Nanobody changes against a DUF6916 domain from Kangiella

The most distinctive residue of this site is a phenylalanine on one of the target's strands, flanked by a leucine-bearing loop and an acidic turn. The target is a DUF6916 domain-containing protein from Kangiella, and the binder is a nanobody.

Target sequence: MTTLNQDIFKNSLNTQFSIQHADDKTQLTLIECSNLTSENVPDYERFSLIFESSDALLSQATYTLEHPAMGNQDLFLVPIHGDEKCFQYEAVINRKIDAA

Starting nanobody: QVQLQESGGGLVQAGGSLRLSCVASGRIASNAIFVWFRQAPGKERKFVAAIQRGVTLYAESVKGRFTISRDNAKNTVHLQMNSLKPEDTAVYYCHSFLRSRGESYWGKGTQVTVSS

Co-folded model of the target and the binder:
């Protein structure tokens, strides 16, 4: 059972995610996973993921990312940084914590 | 052997416009990224705008004022700069790269000076 909690992403830091694309494979490296969970919303886990790419310029949109540990995941990516070496994208996950 | 050449720089008053061009002397891959950077005296080179195919990204300081475009021949990239401010004064560099193919090309820069 694969749960999309902070731990699976933290265990995947510095690994490659592939964007599902018809022509070219684009890879993003997960470089940061930060806890944003609020005590005011105890039923939800909230965290931020920062992805980095050297060859992908992505608009703000939902992309299907593939990773060996998690399979295909639809993540909304927002561009947050660009320079001569890389572009960085943020996804914020707001996940309902399983009661069972 | 690819060379990039910027043009269109110059002196302009605040509020004015300039259009920079970056011409490649040879073939550039269709999925290469083109980036405009700028460097003010004594400061680090900073990202201005990028384009890959039809996707664009802008630095927050220029969003809404600058427009990057690549023409259909894919040998020329433009930077339309409107509502220019003295803070936009810098040498502007064109850069093209596709790291998966080991391709990286830099222009020599064009000076933009915005007077108040």
């Amino acid at each position: 059972m694969t749960t999309l909690n902070q731990d699976i992403f933290k265990n995947s830091l510095n690994t490659q995610f592939s964007i599902q694309h018809a022509d070219d494979k684009t890879q993003l490296t997960l470089i940061e996973c930060s806890n944003l969970t609020s005590e005011n919303v105890p039923d939800y886990e909230r965290f931020s993921l920062i992805f980095e790419s050297s060859d992908a310029l992505l608009s703000q949109a939902t992309y299907t990312l593939e990773h060996p540990a998690m399979g295909n995941q639809d993540l909304f990516l927002v561009p947050i940084h660009g320079d001569e070496k890389c572009f960085q994208y943020e996804a914020v996950i707001n996940r309902k914590i399983d009661a069972a | 052997q690819v060379q990039l050449q910027e043009s269109g720089g110059g002196l302009v008053q605040a509020g004015g416009s300039l259009r920079l061009s970056c011409v490649a002397s040879g073939r550039i891959a269709s999925n290469a990224i083109f980036v405009w950077f700028r460097q003010a005296p004594g400061k680090e080179r900073k990202f201005v705008a990028a384009i890959q195919r039809g996707v664009t990204l802008y630095a927050e300081s220029v969003k809404g004022r600058f427009t990057i475009s690549r023409d259909n021949a894919k040998n020329t990239v433009h930077l339309q700069m409107n509502s220019l401010k003295p803070e936009d004064t810098a040498v502007y560099y064109c850069h093209s790269f596709l790291r998966s193919r080991g391709e990286s090309y830099w222009g020599k820069g064009t000076q933009v000076t915005v007077s108040s």

All structures here are computed, and so is every verdict on whether a change helps, hurts or preserves binding; nothing is measured. Numbering runs sequentially along each chain, without an antibody scheme.

That phenylalanine is target F87, initially contacted by binder I33, A50, L57 and F97. The nanobody's CDR2 lies along target L57 to S59, while its framework meets target G82 to E84. Each mutant is compared with the parent sequence, meaning the best design so far.

Mutant 1. The predicted effect of V55I and L98F on target engagement is comparable to the parent sequence. In CDR2, isoleucine keeps valine's contacts with target L57 and S59 but loses target L58. In CDR3, F98 rests against target D55, which leucine only grazes. These small trades may cancel, and neither change is kept.

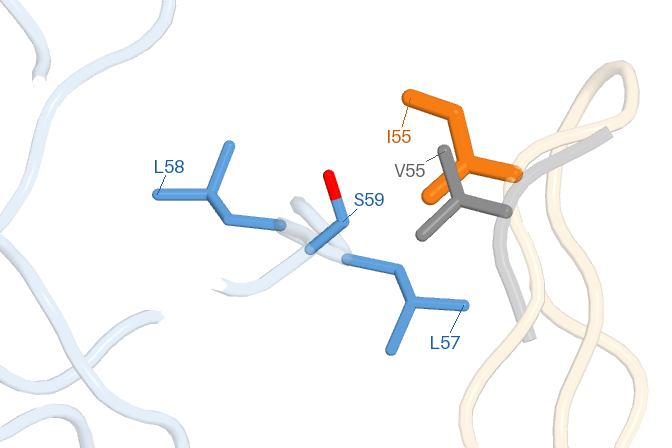
V55I beside target L57, L58 and S59, with the old side chain gray, the new one orange and target residues blue. Only one of the repeated predictions is pictured each time, with dashes for its possible hydrogen bonds; the text follows the consensus of the predictions, so the two can differ.

Mutant 2. If I33F and F97L are made, the binder is predicted to bind far worse. In the parent sequence, I33 in CDR1 touches target D55 and F87, and F97 in CDR3 also meets target F87. The mutant has no reliable pose. Reshaping both hydrophobic side chains may spoil the fit around that ring.

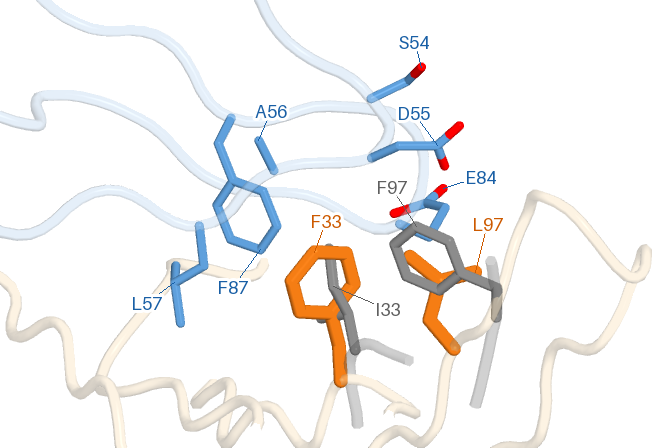
I33F and F97L near target D55, E84 and F87.

Mutant 3. The predicted effect of Q52I and V55Y on binding is strongly negative. Binder Q52 in CDR2 hydrogen-bonds to the backbone of target D55 and L57, which an isoleucine side chain cannot do. Tyrosine also adds bulk where valine lies against the same loop. Either could matter, and the mutant's placement is too uncertain to tell.

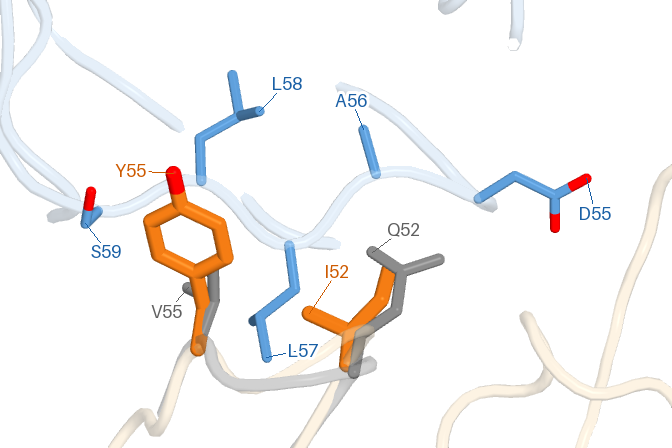
Q52I and V55Y laid onto the earlier design's pose, beside target D55 to S59.

Mutant 4. With V55Q and H95K, predicted engagement falls below that of the parent sequence. Glutamine puts a polar group where valine meets target L57, L58 and S59. Lysine at the base of CDR3 might seem to suit target E84, which H95 only brushes, but no dependable pose emerges to show such a pairing.

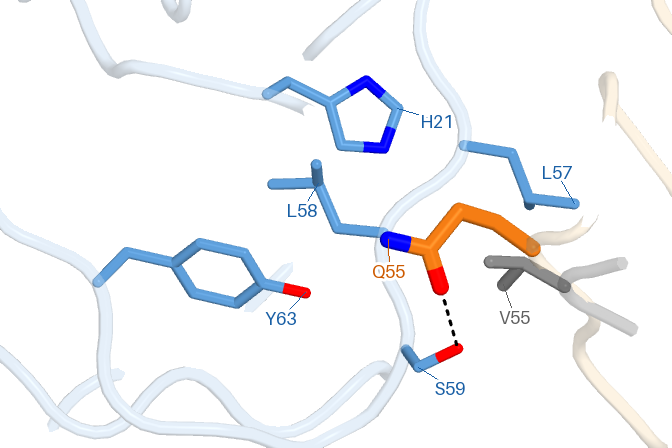
V55Q near target L57, L58 and S59.

Mutant 5. If I33Y and I51V are made, binding is expected to be far worse. Binder I51 in CDR2 hardly reaches target L57, whereas I33 sits directly against target D55 and F87. That makes the bulky tyrosine the likelier cause, though the mutant cannot be placed with confidence.

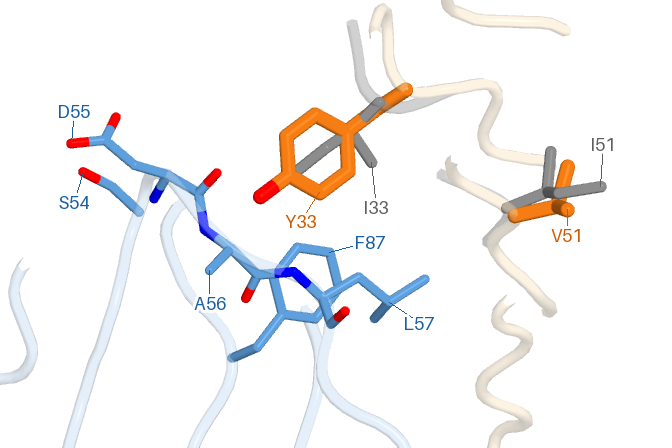
I33Y and I51V near target D55, L57 and F87.

Mutant 6. The computed effect of I33P and F97I is strongly negative. Both original side chains touch target F87. Proline constrains the CDR1 backbone, and isoleucine replaces a flat ring with a branched chain. With no trustworthy pose, their contributions cannot be separated.

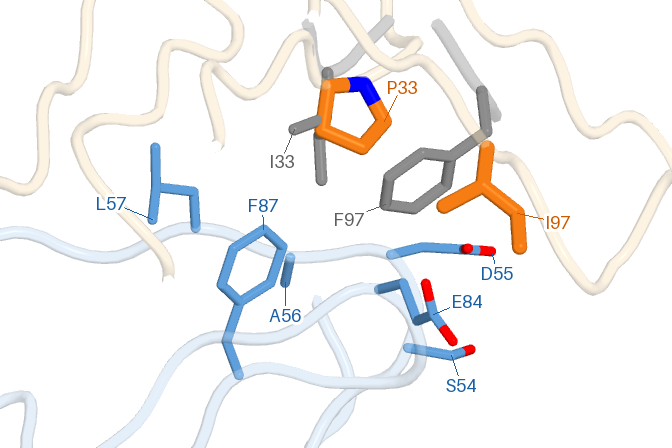
I33P and F97I around target D55 and F87.

Mutant 7. With L57A and Y58L in CDR2, predicted engagement improves on the parent sequence. Alanine keeps the contacts with target L57 and P79 but gives up target F87. Binder L58 just reaches target P79, where tyrosine has no steady contact.

The pose also shifts. Binder F47 gains target H81, K63 hydrogen-bonds to target Q60, and F97 now lies against target D83 and E84. Meanwhile binder I33 loses target D55, F37 loses target E84, and A50 loses target L57. Smaller side chains may let the nanobody settle differently, though neither change is tested alone. This becomes the parent sequence.

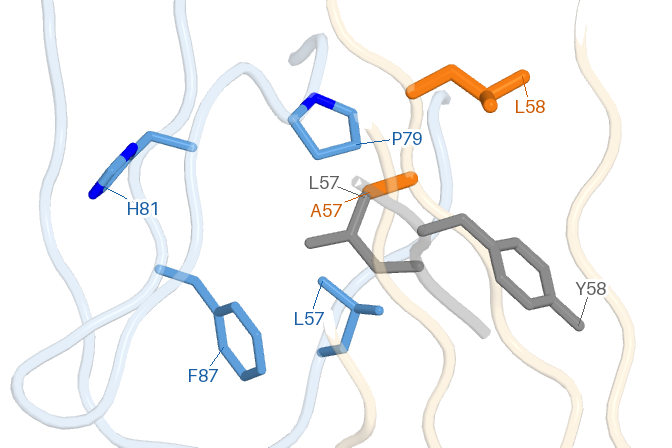
L57A and Y58L with target L57, P79, H81 and F87.

Mutant 8. If L58W and F97R are made, the binder is predicted to bind worse. Tryptophan finds no lasting contact. Arginine hydrogen-bonds to the backbone of target D83 and touches target E84 and F87, but shows no salt bridge to either acid. The pose moves, and losing the binder F47 and K63 contacts with target H81 and Q60 may outweigh the gains.

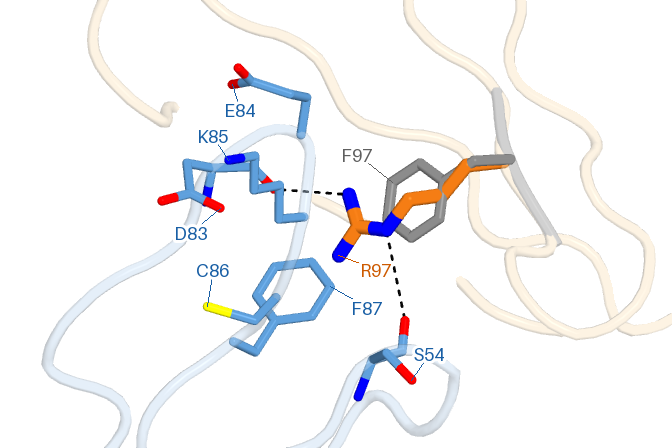
F97R near target D83, E84 and F87, with the old binder laid onto the new pose.

Mutant 9. The predicted effect of A57L and F97Y is strongly negative. The restored leucine regains target F87, while tyrosine leaves target D83 and E84 and hydrogen-bonds to the backbone of target S54. The pose shifts, again losing target H81 and Q60. Several starting contacts return, but they apparently do not compensate.

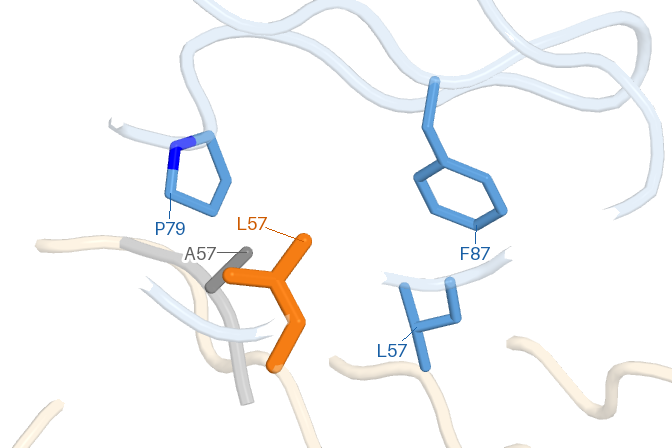
A57L beside target L57, P79 and F87.

Mutant 10. With L58F and S104E, predicted engagement is about level with the parent sequence. Phenylalanine skims target P79 and I80. In CDR3, glutamate replaces serine's hydrogen bond to target E84 with a nearby like charge. That looks unfavorable, and the contacts do not explain why it is tolerated. Neither change is kept.

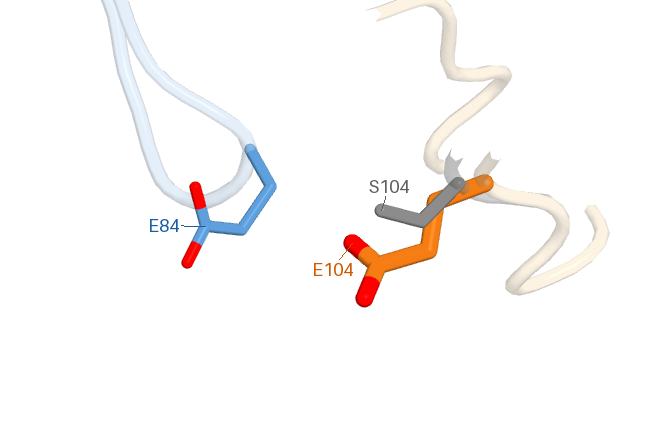
S104E next to target E84.

Mutant 11. If F97L and S104A are made, predicted binding is far worse. Leucine still touches target D83 and E84. Alanine touches target E84 without hydrogen-bonding to it, and binder R99 loses some contact with target S54. Since mutant 10 tolerates replacing serine, the missing ring at binder position 97 is the stronger suspect.

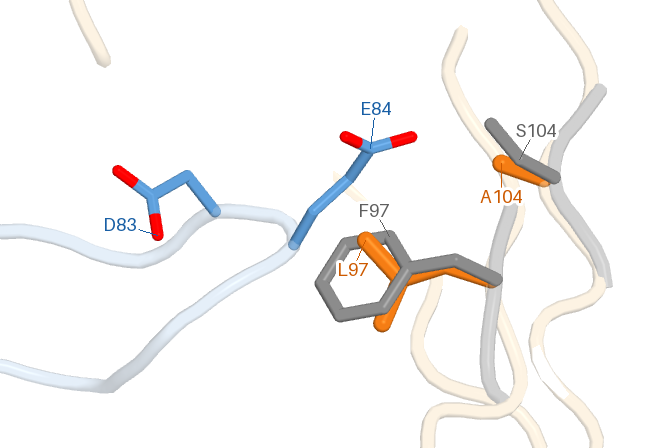
F97L and S104A against target D83 and E84.

Mutant 12. The modelled effect of V55R and A57F is strongly negative. Arginine hydrogen-bonds to the backbone of target L57 but gives up target L58 and S59. Phenylalanine extends alanine's reach to target H81 and G82. The pose shifts, and binder F47, K63 and F97 lose target H81, Q60 and D83, respectively. The added bulk may push the nanobody out of position.

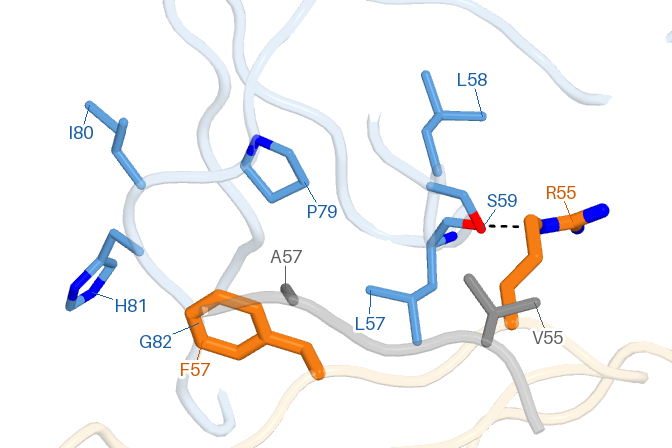
V55R and A57F along target L57 to S59 and P79 to G82.

Mutant 13. With I51V and T56S, predicted engagement matches the parent sequence fairly closely. Both CDR2 positions are marginal: valine loses a faint contact with target L57, and serine still grazes target L57 and P79 but no longer S59. Neither change is kept. Tolerance of I51V here strengthens the case against I33Y in mutant 5.

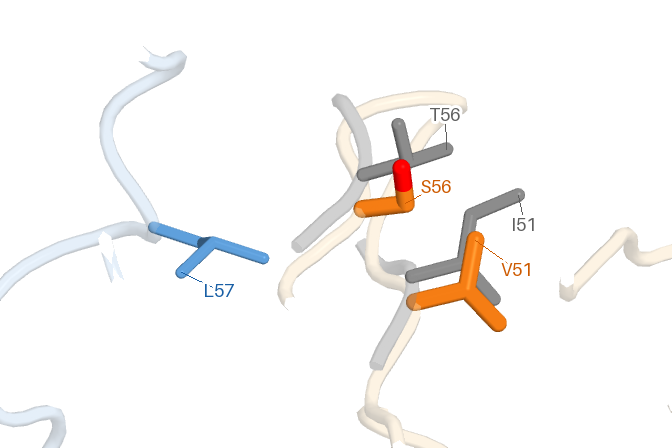
T56S and I51V near target L57.

Mutant 14. If I33G and R99Y are made, the binder is expected to bind far worse. Glycine removes a side chain that meets target F87. Binder R99 in CDR3 hydrogen-bonds to the backbone of target S54, D83, E84 and C86, a network tyrosine is unlikely to reproduce. No convincing pose is found, and either loss could be responsible.

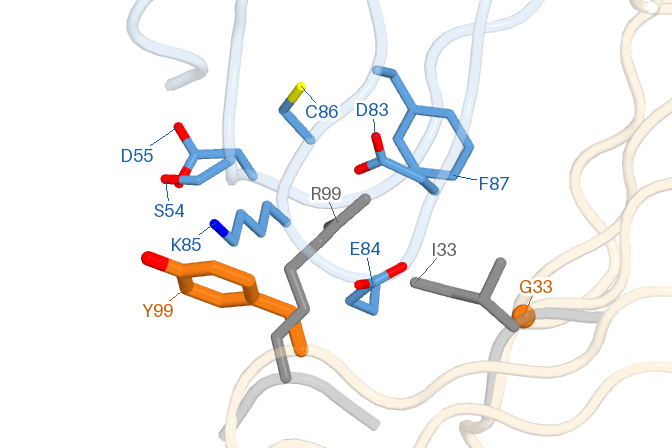
R99Y and I33G near target S54 and D83 to F87.

Mutant 15. The predicted effect of V55I and L98F on the current parent sequence is positive. Isoleucine again keeps target L57 and S59 while losing L58, and binder Q52 gains packing against target L57. Neither leucine nor phenylalanine at binder position 98 has a steady contact. The same pair is neutral in mutant 1, so its benefit may depend on the shifted pose, though the contacts explain little. Both changes join the parent sequence.

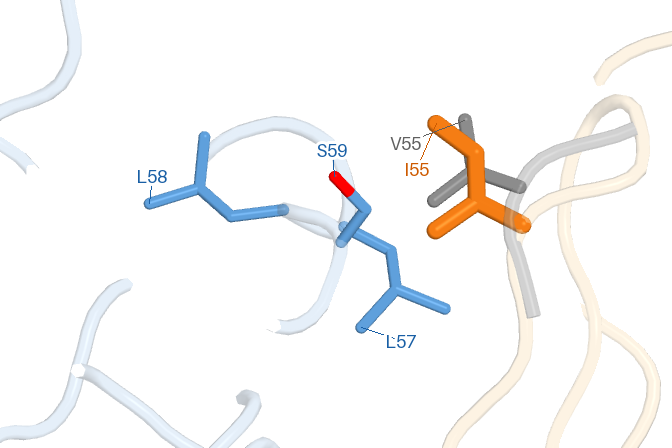
V55I beside target L57, L58 and S59.

Mutant 16. With I33V and F97L, predicted engagement is far below the parent sequence. Valine shortens the side chain touching target F87, and leucine removes the ring lying against target D83 and E84. Both changes look conservative, yet the mutant has no credible pose.

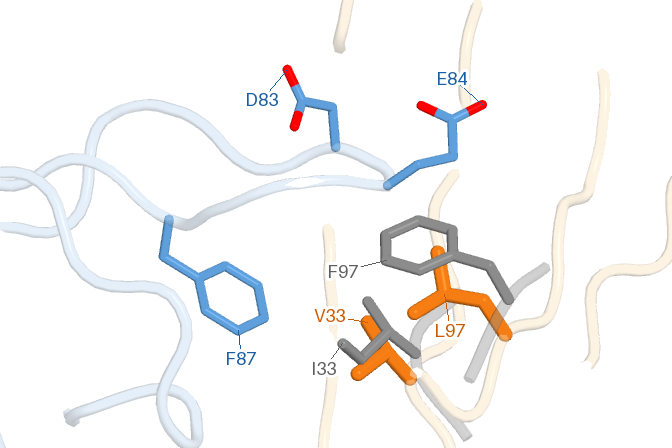
F97L and I33V near target D83, E84 and F87.

Mutant 17. If Q52A and A59W are made, predicted binding is far worse. Alanine still touches target L57 but cannot make glutamine's hydrogen bond to its backbone. Tryptophan in CDR2 grazes target P79 instead of I80. Binder H95 and R99 also lose hydrogen bonds to target E84 and the C86 backbone, respectively, and these polar losses probably outweigh the new contacts along target L57 to Q60.

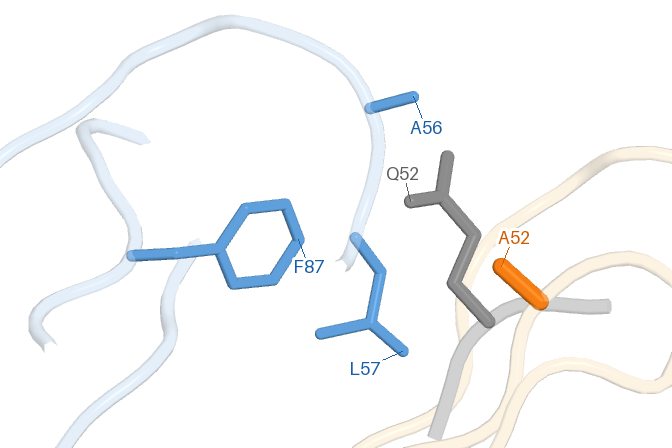
Q52A beside target A56, L57 and F87.

The best design overall is mutant 15, which carries V55I, L57A, Y58L and L98F. It is predicted to bind far better than the starting nanobody, with a confidently modelled interface.

Final sequence: QVQLQESGGGLVQAGGSLRLSCVASGRIASNAIFVWFRQAPGKERKFVAAIQRGITALAESVKGRFTISRDNAKNTVHLQMNSLKPEDTAVYYCHSFFRSRGESYWGKGTQVTVSS

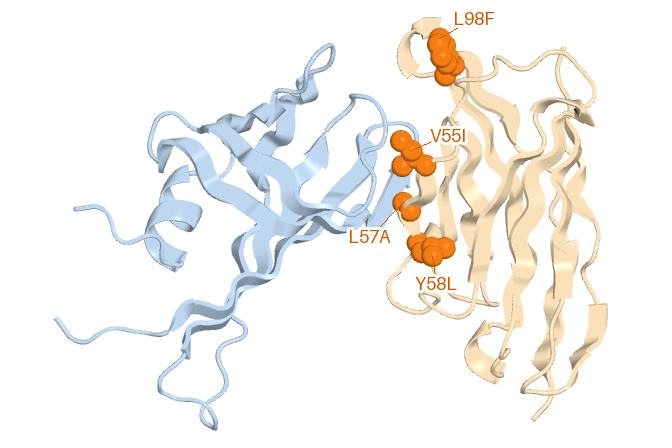
The whole final complex, with the target pale blue, the binder pale orange and side chains that differ from the start as orange spheres.

So what does this target want? Around target F87 and the acidic turn, the predictions favor binder I33, F97 and R99: a branched hydrophobic side chain against the target's ring, a phenylalanine against D83 and E84, and an arginine that hydrogen-bonds to backbone. Every mutant that replaces one of these fares worse, although each carries a second change. Binder H95 and S104 add hydrogen bonds to target E84, with serine apparently the negotiable one.

Along the loop around target L57, the predictions favor Q52 for its backbone hydrogen bond, isoleucine or valine at binder position 55, and a small alanine at 57, alongside leucine or phenylalanine at 58. That arrangement goes with binder F47 reaching target H81 and K63 reaching target Q60. Binder positions 51 and 56 seem to tolerate slight trimming. The predictions argue against long polar or aromatic side chains at binder position 55, extra bulk at 57, and assuming that an acidic patch will reward any added positive charge.